# A nanobody on the loops and strands of a DUF177 protein

The nanobody covered a surface of loops and adjoining strands on a DUF177 domain-containing protein from Lentisphaerota, where hydrophobic side chains lay among charged residues and accessible backbone. Nothing here was measured: every structure and every effect on binding is a prediction.

Target: MIKIFTSRITYDGIIVEGEEPSEIFELDNERGLIAASPLKYKLKITPINGGYLATGSAEAIFELICDKCLAHFKERVKNSDICHLYENYHASELDLTEDIREDILILLPHRFMCSESCKGICFKCGTNLNIKQCSCHDTEKPDSVWNELNNLKI

Starting nanobody: QVQLQESGGGLVQAGGSLRLSCAASGSIGSFLYVGWYRQAPGKQRELVAHSIGESNIKYADSVKGRFTISRDNAKNTVYLQMNSLKPEDTAVYYCNAATYRSGGRLRTYWGQGTQVTVSS

Predicted structure:
């Protein structure tokens, strides 16, 4: 939880730094996510008329399964442009948890790729074609999936 | 939705054996990728073994020669045979499966995990 008592926020603002365990991301198990590092953050919170402004940065490292070749890789995700306005805020505690979580998650791509030039895998034998070729023939791969993978060349 | 449920965990003495099972609600033979991961306290989840397609099988170096991944498509079950267990094998073990859906999008499923504890 990323929370701060509003009584600690001076008119000049306050800087808060920390780490939250990776459970903060609340990622479901249906994505190609193997692991996440703790969420690291550094935020400045300043009072404004009737509320607070939170600015700063956050980052995490994700271990992912490549959507094309199924290899494992790590991806650093950093948001250096965090900016949240909390208007008409009267509670004794400012809870930044959901907003900082979403600032990182919005930067995750819809598809996880180990490289732009990834060659993928053979759908029959499972060979990683970035490492070696196999001898499988076209009659043994799904045409629709192959066509869609070719269309995803980046 | 595909659901994965692990079983076969428990407490075992060092040098012992366990076989983990992962039952799938859908056809496991339709999954291109099946795998086992583990997570020890205070550590990140790591690959133990995976099987991709017909012939691509990989093991973590720390388990090579001791662990064997297999699947039985008739029973919709993935197995991890764990022999010569060591205290450092103590972890929660997770089953994982993945396949490509229409549109080339990878769909990944995880089980809830089963505890393995190896005492010295």
């Amino acid at each position: 939880m990323i929370k701060i008592f509003t009584s600690r926020i001076t008119y000049d603002g306050i800087i808060v730094e920390g780490e939250e365990p990776s459970e903060i991301f609340e990622l479901d198990n249906e994505r190609g996510l193997i692991a996440a590092s703790p969420l690291k953050y550094k935020l400045k919170i300043t009072p404004i008329n009737g509320g607070y402004l939170a600015t700063g940065s956050a980052e995490a490292i994700f271990e992912l399964i490549c959507d094309k070749c199924l290899a494992h890789f790590k991806e650093r995700v950093k948001n250096s442009d965090i900016c949240h306005l909390y208007e008409n805020y009267h509670a004794s505690e400012l809870d930044l948890t959901e907003d900082i979580r979403e600032d990182i998650l919005i930067l995750l791509p819809h598809r996880f790729m180990c490289s732009e030039s990834c060659k993928g895998i053979c759908f029959k034998c499972g060979t990683n074609l970035n490492i070696k070729q196999c001898s499988c023939h076209d009659t043994e791969k799904p045409d629709s999936v192959w066509n869609e993978l070719n269309n995803l060349k980046i | 939705q595909v659901q994965l449920q692990e079983s076969g965990g428990g407490l075992v003495q060092a040098g012992g054996s366990l076989r983990l099972s992962c039952a799938a609600s859908g056809s496991i033979g339709s999954f291109l990728y099946v795998g086992w991961y583990r997570q020890a306290p205070g550590k990140q989840r790591e690959l133990v073994a995976h099987s991709i397609g017909e012939s691509n099988i990989k093991y973590a170096d720390s388990v090579k020669g001791r662990f064997t991944i297999s699947r039985d498509n008739a029973k919709n079950t993935v197995y991890l045979q764990m022999n010569s267990l060591k205290p450092e094998d103590t972890a929660v073990y997770y089953c994982n499966a993945a396949t490509y859906r229409s549109g080339g999008r990878l769909r990944t499923y995880w089980g809830q995990g089963t505890q393995v504890t190896v005492s010295s």

Numbering is sequential along each chain, not an antibody scheme. Substitutions always refer to the binder, and each mutant was compared with the parent, the best design up to that point.

## The CDR contacts around target L70

I52->T + Y100->H was predicted to be strongly deleterious, leaving no reliable model of the complex. In CDR2, I52 had packed against target L70 and G126, while Y100 in CDR3 had touched target D67 and F123 and hydrogen-bonded to the D67 and K68 backbone. Smaller, polar threonine may have covered L70 poorly, but the two effects could not be separated.

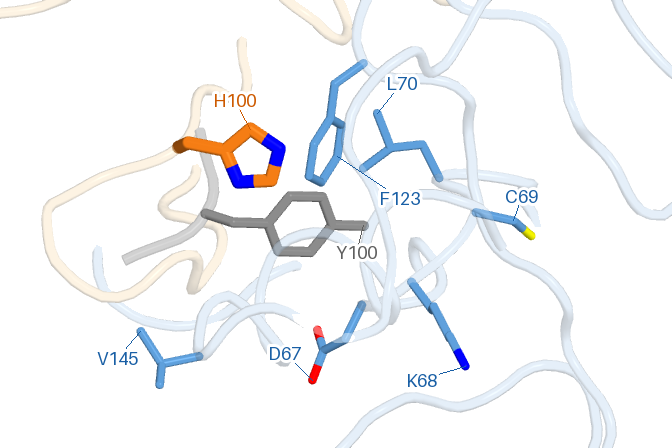
Y100->H near target D67, K68 and F123, with the old side chain gray, the new one orange and target residues blue. In every panel, a dashed line is a polar contact in that particular model; the text counts only contacts that most of the models share.

With I52->Q + R105->A, computed binding fell sharply and the placement became uncertain. Glutamine put an amide beside greasy target L70, and alanine removed the CDR3 arginine that had bonded to the target H110 backbone. Either could have contributed.

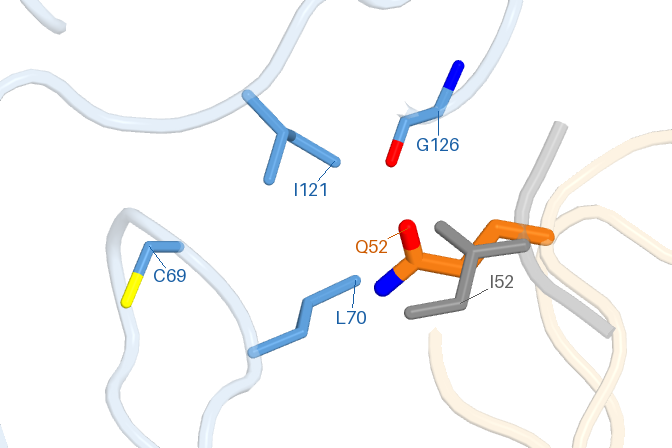
I52->Q laid onto the parent's pose, near target L70, I121 and G126.

The predicted effect of Y33->N + S55->A was also very negative, with no dependable pose. The CDR1 ring of Y33 had rested on target L70. S55 in CDR2 had bonded to the target C125 backbone through both main chain and hydroxyl, and alanine could not supply the hydroxyl.

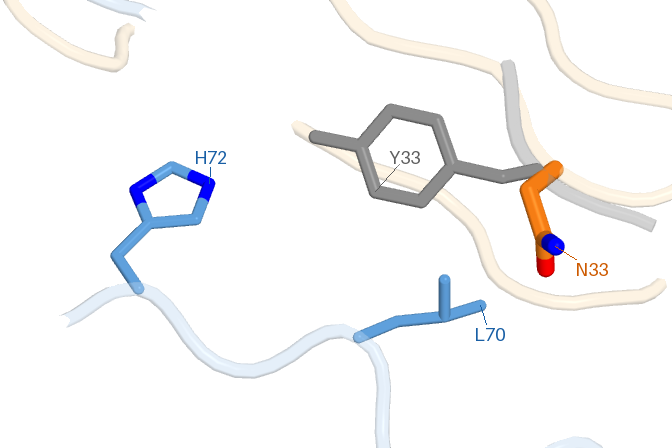
Y33->N laid onto the parent's pose, near target L70 and H72.

R105->N + L106->Y sent computed binding far down, again without a trustworthy complex. In CDR3, L106 had packed on target D67 and L70. Tyrosine may have brought a hydroxyl where there was no room for one, although the arginine that reached target H110 was replaced too.

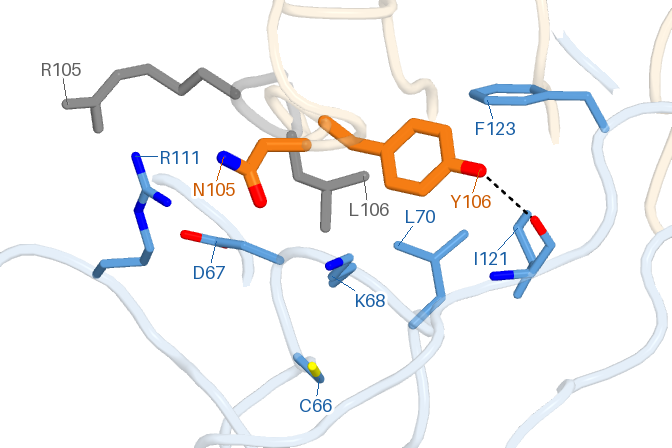
R105->N + L106->Y near target D67, K68, L70 and R111.

N56->Y + L106->Y was predicted to be highly deleterious and gave no clear docking. N56 in CDR2 had lain against target G126 and bonded to the backbone there and at C125, a close fit that a ring might disrupt. The recurrence of Y106 also made that residue a suspect.

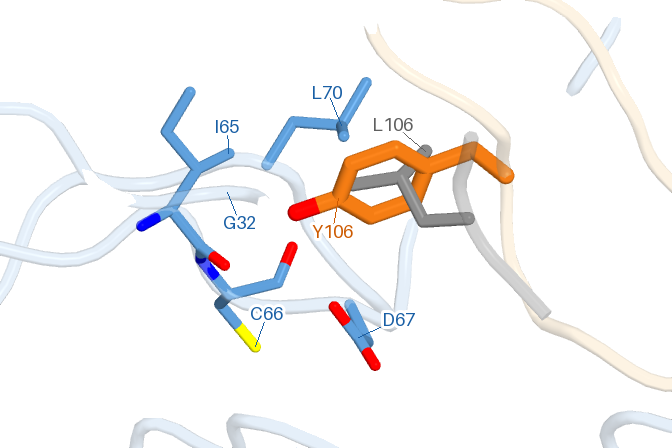
L106->Y laid onto the parent's pose, near target I65, D67 and L70.

For E54->P + A98->V, the predicted effect was strongly negative and the pose unresolved. E54 in CDR2 had packed on target K124 and shared a main-chain hydrogen bond with it. Proline, rigid and lacking an amide hydrogen, could have disturbed that pairing. A98 in CDR3 had made no stable contact.

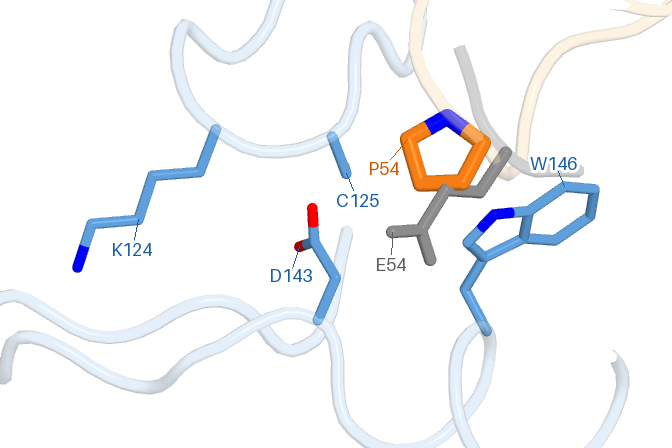
E54->P near target K124 and C125.

Computed binding dropped steeply for L32->R + E54->D, which could not be placed with confidence. L32 in CDR1 had nestled against target L70, I121 and F123, probably a poor environment for a charge. Aspartate also shortened the side chain lying along target K124. The starting design remained the parent.

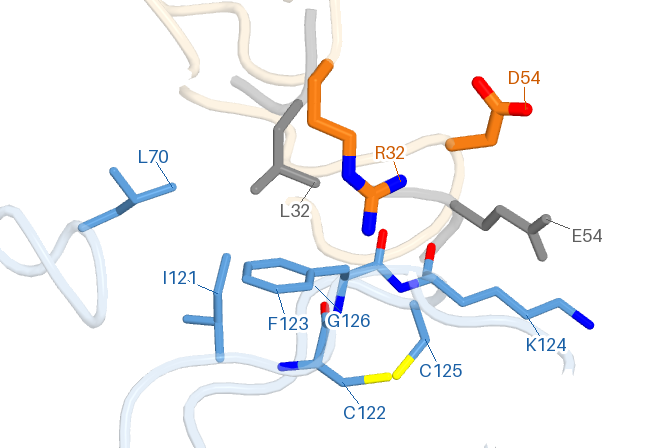
L32->R + E54->D laid onto the parent's pose, near target L70, I121, F123 and K124.

## CDR3 and the target's D67–K68 loop

G103->D + R105->Y was predicted to be beneficial and became the parent. G103 had only grazed target E148, whereas D103 formed a salt bridge with target R111. Y105 traded the bond to target H110 for packing on D67, K68, R111 and M113, plausibly because a flat ring suits the aliphatic parts of such side chains.

The pose shifted as well. Binder L106 gained a main-chain bond with target D67 and contact with K68, and binder Y100 now bonded to the target I121 backbone. Binder L32 lost target L70 and F123, and binder I52 lost L70.

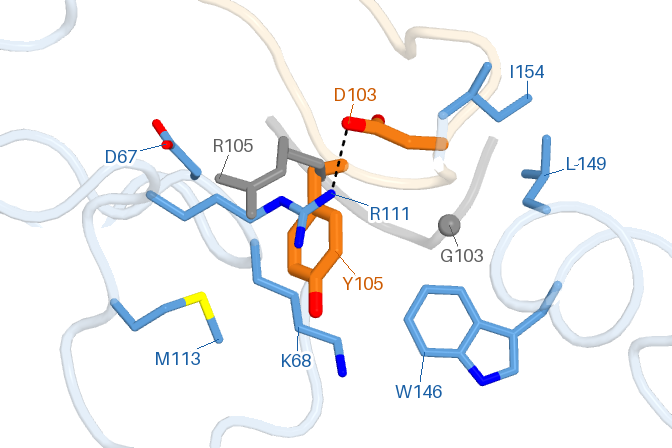
G103->D + R105->Y near target D67, K68, R111 and M113, with the old binder laid onto the new pose.

A98->V + Y100->D had a large negative predicted effect and yielded no credible pose. A98 had just brushed target L70, so branched valine may have crowded it. Aspartate also put a negative charge where Y100 had packed on target F123.

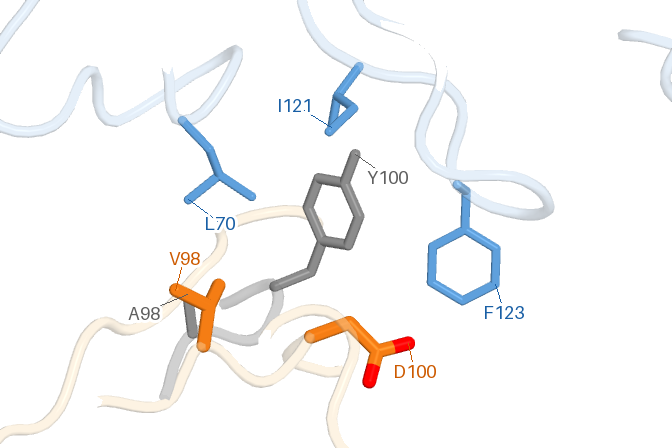
A98->V + Y100->D laid onto the parent's pose, near target L70, I121 and F123.

Y100->R + R101->L + R107->E was predicted to be neutral, so the parent stayed. R100 kept the contact with target F123 but not the bond to I121. Neither of the other CDR3 arginines had held a steady contact, and of their replacements only L101 grazed the target, at R111. Binder L32 regained target F123, among other added contacts. Tyrosine at 100 thus appeared dispensable.

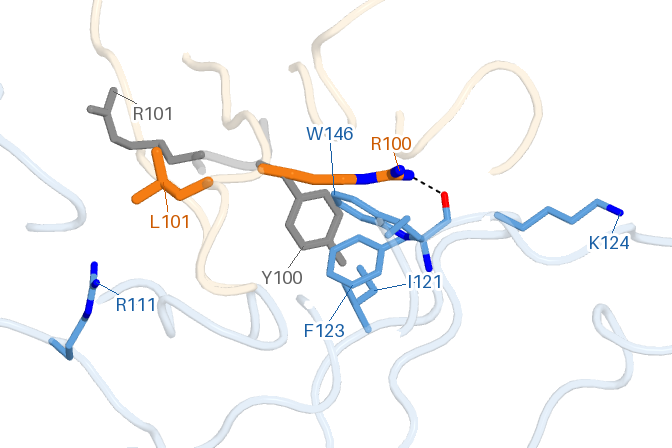
Y100->R + R101->L near target R111, I121 and F123.

Computed binding went up with Y100->P + L106->F, which was carried forward. P100 left target I121 and F123 and packed on W146 and L149. F106 kept leucine's main-chain bond to target D67 and its packing on D67, K68 and L70, while extending to I121 and F123. Binder L32 also recovered target F123. The phenyl ring seemed to take over the hydrophobic surface that Y100 vacated, so the substitutions may have worked together.

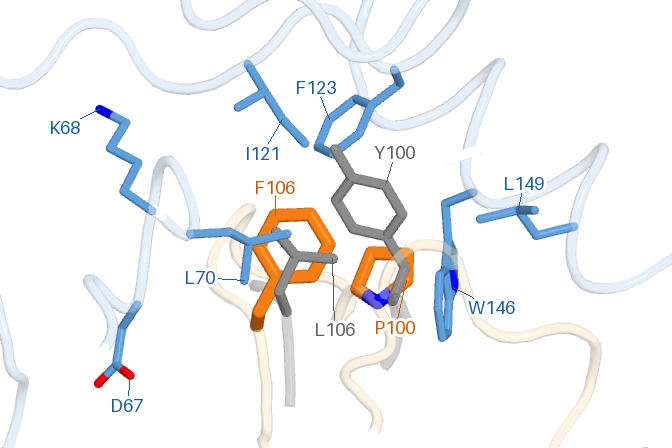
Y100->P + L106->F near target L70, I121, F123, W146 and L149.

## CDR1 beside target I121 and F123

The predicted effect of G29->S + L32->I + Y33->A was positive, making this mutant the parent. Position 29 had no steady contact before or after, and I32 packed on target I121 and F123 as leucine had. A33 hardly reached target L70, where the tyrosine had rested. The pose shifted, restoring binder I52 to target L70 and binder E54 to its packing and main-chain bond with target K124. Removing the ring may have let CDR2 settle closer, though no mutant isolated that change.

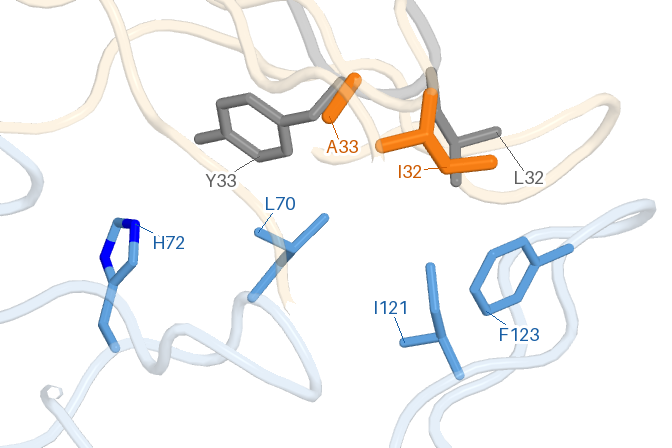
L32->I + Y33->A near target L70, I121 and F123.

## Binder positions 105 and 106

S55->N + Y105->Q + F106->M was predicted to be deleterious. N55 kept the main-chain bond to target C125 but exchanged the hydroxyl's bond for packing. Q105 retained only target R111 from the tyrosine's contacts. M106 still bonded to target D67 and covered L70, I121 and F123, but lost K68, and binder I32 lost target I121. These scattered losses may have added up.

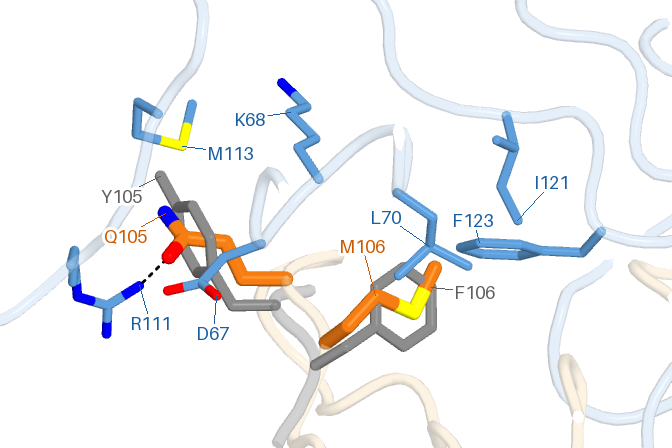
Y105->Q + F106->M near target D67, K68, R111, M113 and F123.

Computed binding barely moved with Y105->N + F106->H, and the parent was retained. N105 touched only target D67. H106 lost target K68 and F123 packing but kept L70, I121 and the main-chain bond, and added hydrogen bonds to the D67 and K68 backbone. Those bonds perhaps offset the reduced packing.

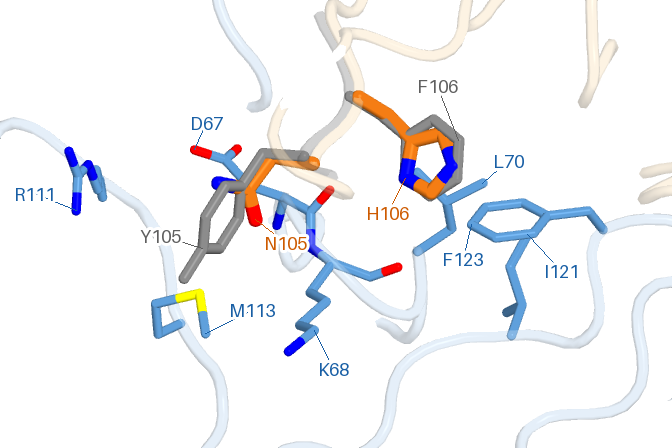
Y105->N + F106->H near target D67, K68, L70 and I121.

## Binder position 108 and target R31

I52->Q + A98->L + T108->D had a strongly negative predicted effect. Q52 left target L70 for I121 and bonded to the G126 backbone, while L98 touched both L70 and R31. In CDR3, T108 had packed on target R31 and G32, and D108 formed a salt bridge with R31 instead. The pose moved, and framework Y37 lost target I34 and H72, including its hydrogen bond. The new contacts, some made by framework Q44, apparently did not compensate.

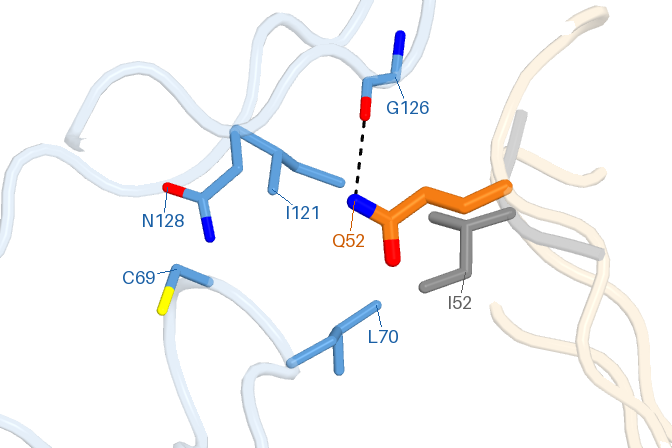
I52->Q near target L70, I121 and G126.

F106->Y + T108->D drove computed binding far down, with no reliable pose. Tyrosine added only a hydroxyl to the ring lying among target K68, L70, I121 and F123, yet every Y106 mutant had fared badly. So had the other D108 mutant, leaving the blame unresolved.

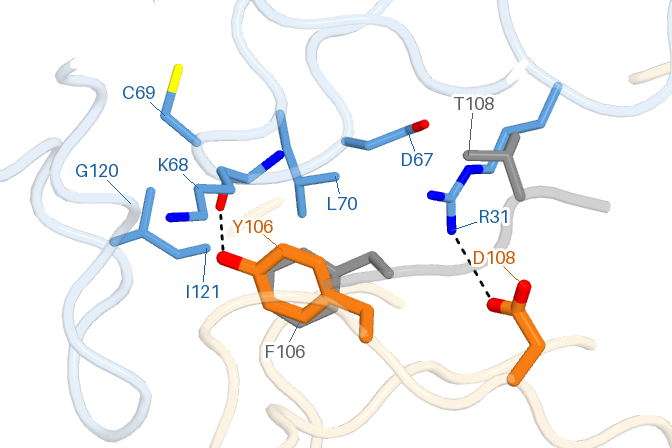
F106->Y + T108->D near target R31, K68, L70 and I121.

E54->I + G104->Y + T108->Y was predicted to be severely deleterious. I54 abandoned target K124 and its main-chain bond for L152. Y104, replacing a CDR3 glycine with no steady contact, merely skimmed target D67, K68 and F123. Y108 added target I65 and L70 to R31 and G32, but binder A98 lost L70 and binder I32 lost F123. The added bulk may have displaced better-fitting contacts.

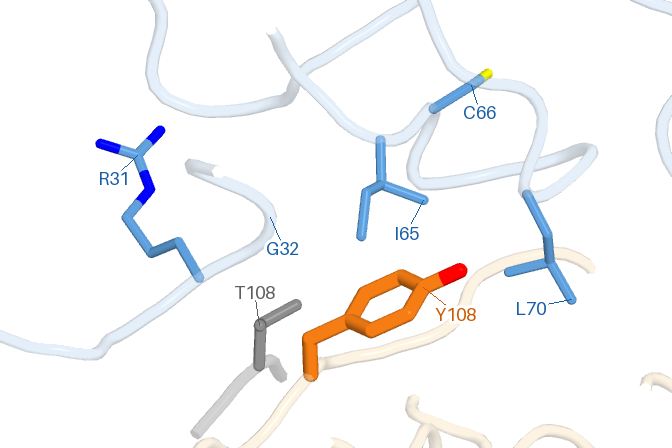
T108->Y near target R31, G32, I65 and L70.

## What this target wants from a binder

The best design carried G29->S + L32->I + Y33->A + Y100->P + G103->D + R105->Y + L106->F. Its computed binding was far above that of the start, and its interface was confidently modelled. The contacts first seen for P100 and D103 did not persist as steady ones.

Best design: QVQLQESGGGLVQAGGSLRLSCAASGSISSFIAVGWYRQAPGKQRELVAHSIGESNIKYADSVKGRFTISRDNAKNTVYLQMNSLKPEDTAVYYCNAATPRSDGYFRTYWGQGTQVTVSS

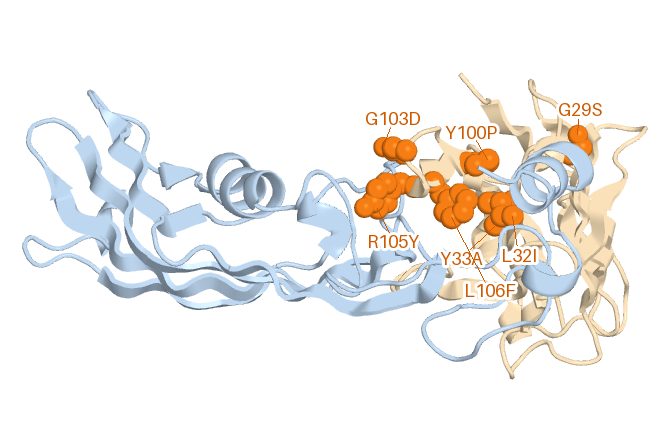
The final complex, with the target pale blue, the binder pale orange and the side chains changed from the start as orange spheres.

The predictions favored covering target L70, I121 and F123 with aliphatic binder residues at 32 and 52, small alanine at 98 and phenylalanine at 106. Tyrosine at 105 spanned target D67, K68, R111 and M113, although N105 with H106 did about as well. Binder E54, S55 and N56 paired with the target's K124–G126 backbone, and compact T108 fitted against R31 and G32. Framework Y37, Q44, R45, L47 and W110, never varied, held the target's N29–A36 stretch and H72.

The predictions argued against tyrosine at 106, arginine at 32, polar residues at 52, larger residues at 98, aspartate or tyrosine at 108, and replacing residues 54–56. Because every mutant combined substitutions, each of these preferences remained an inference.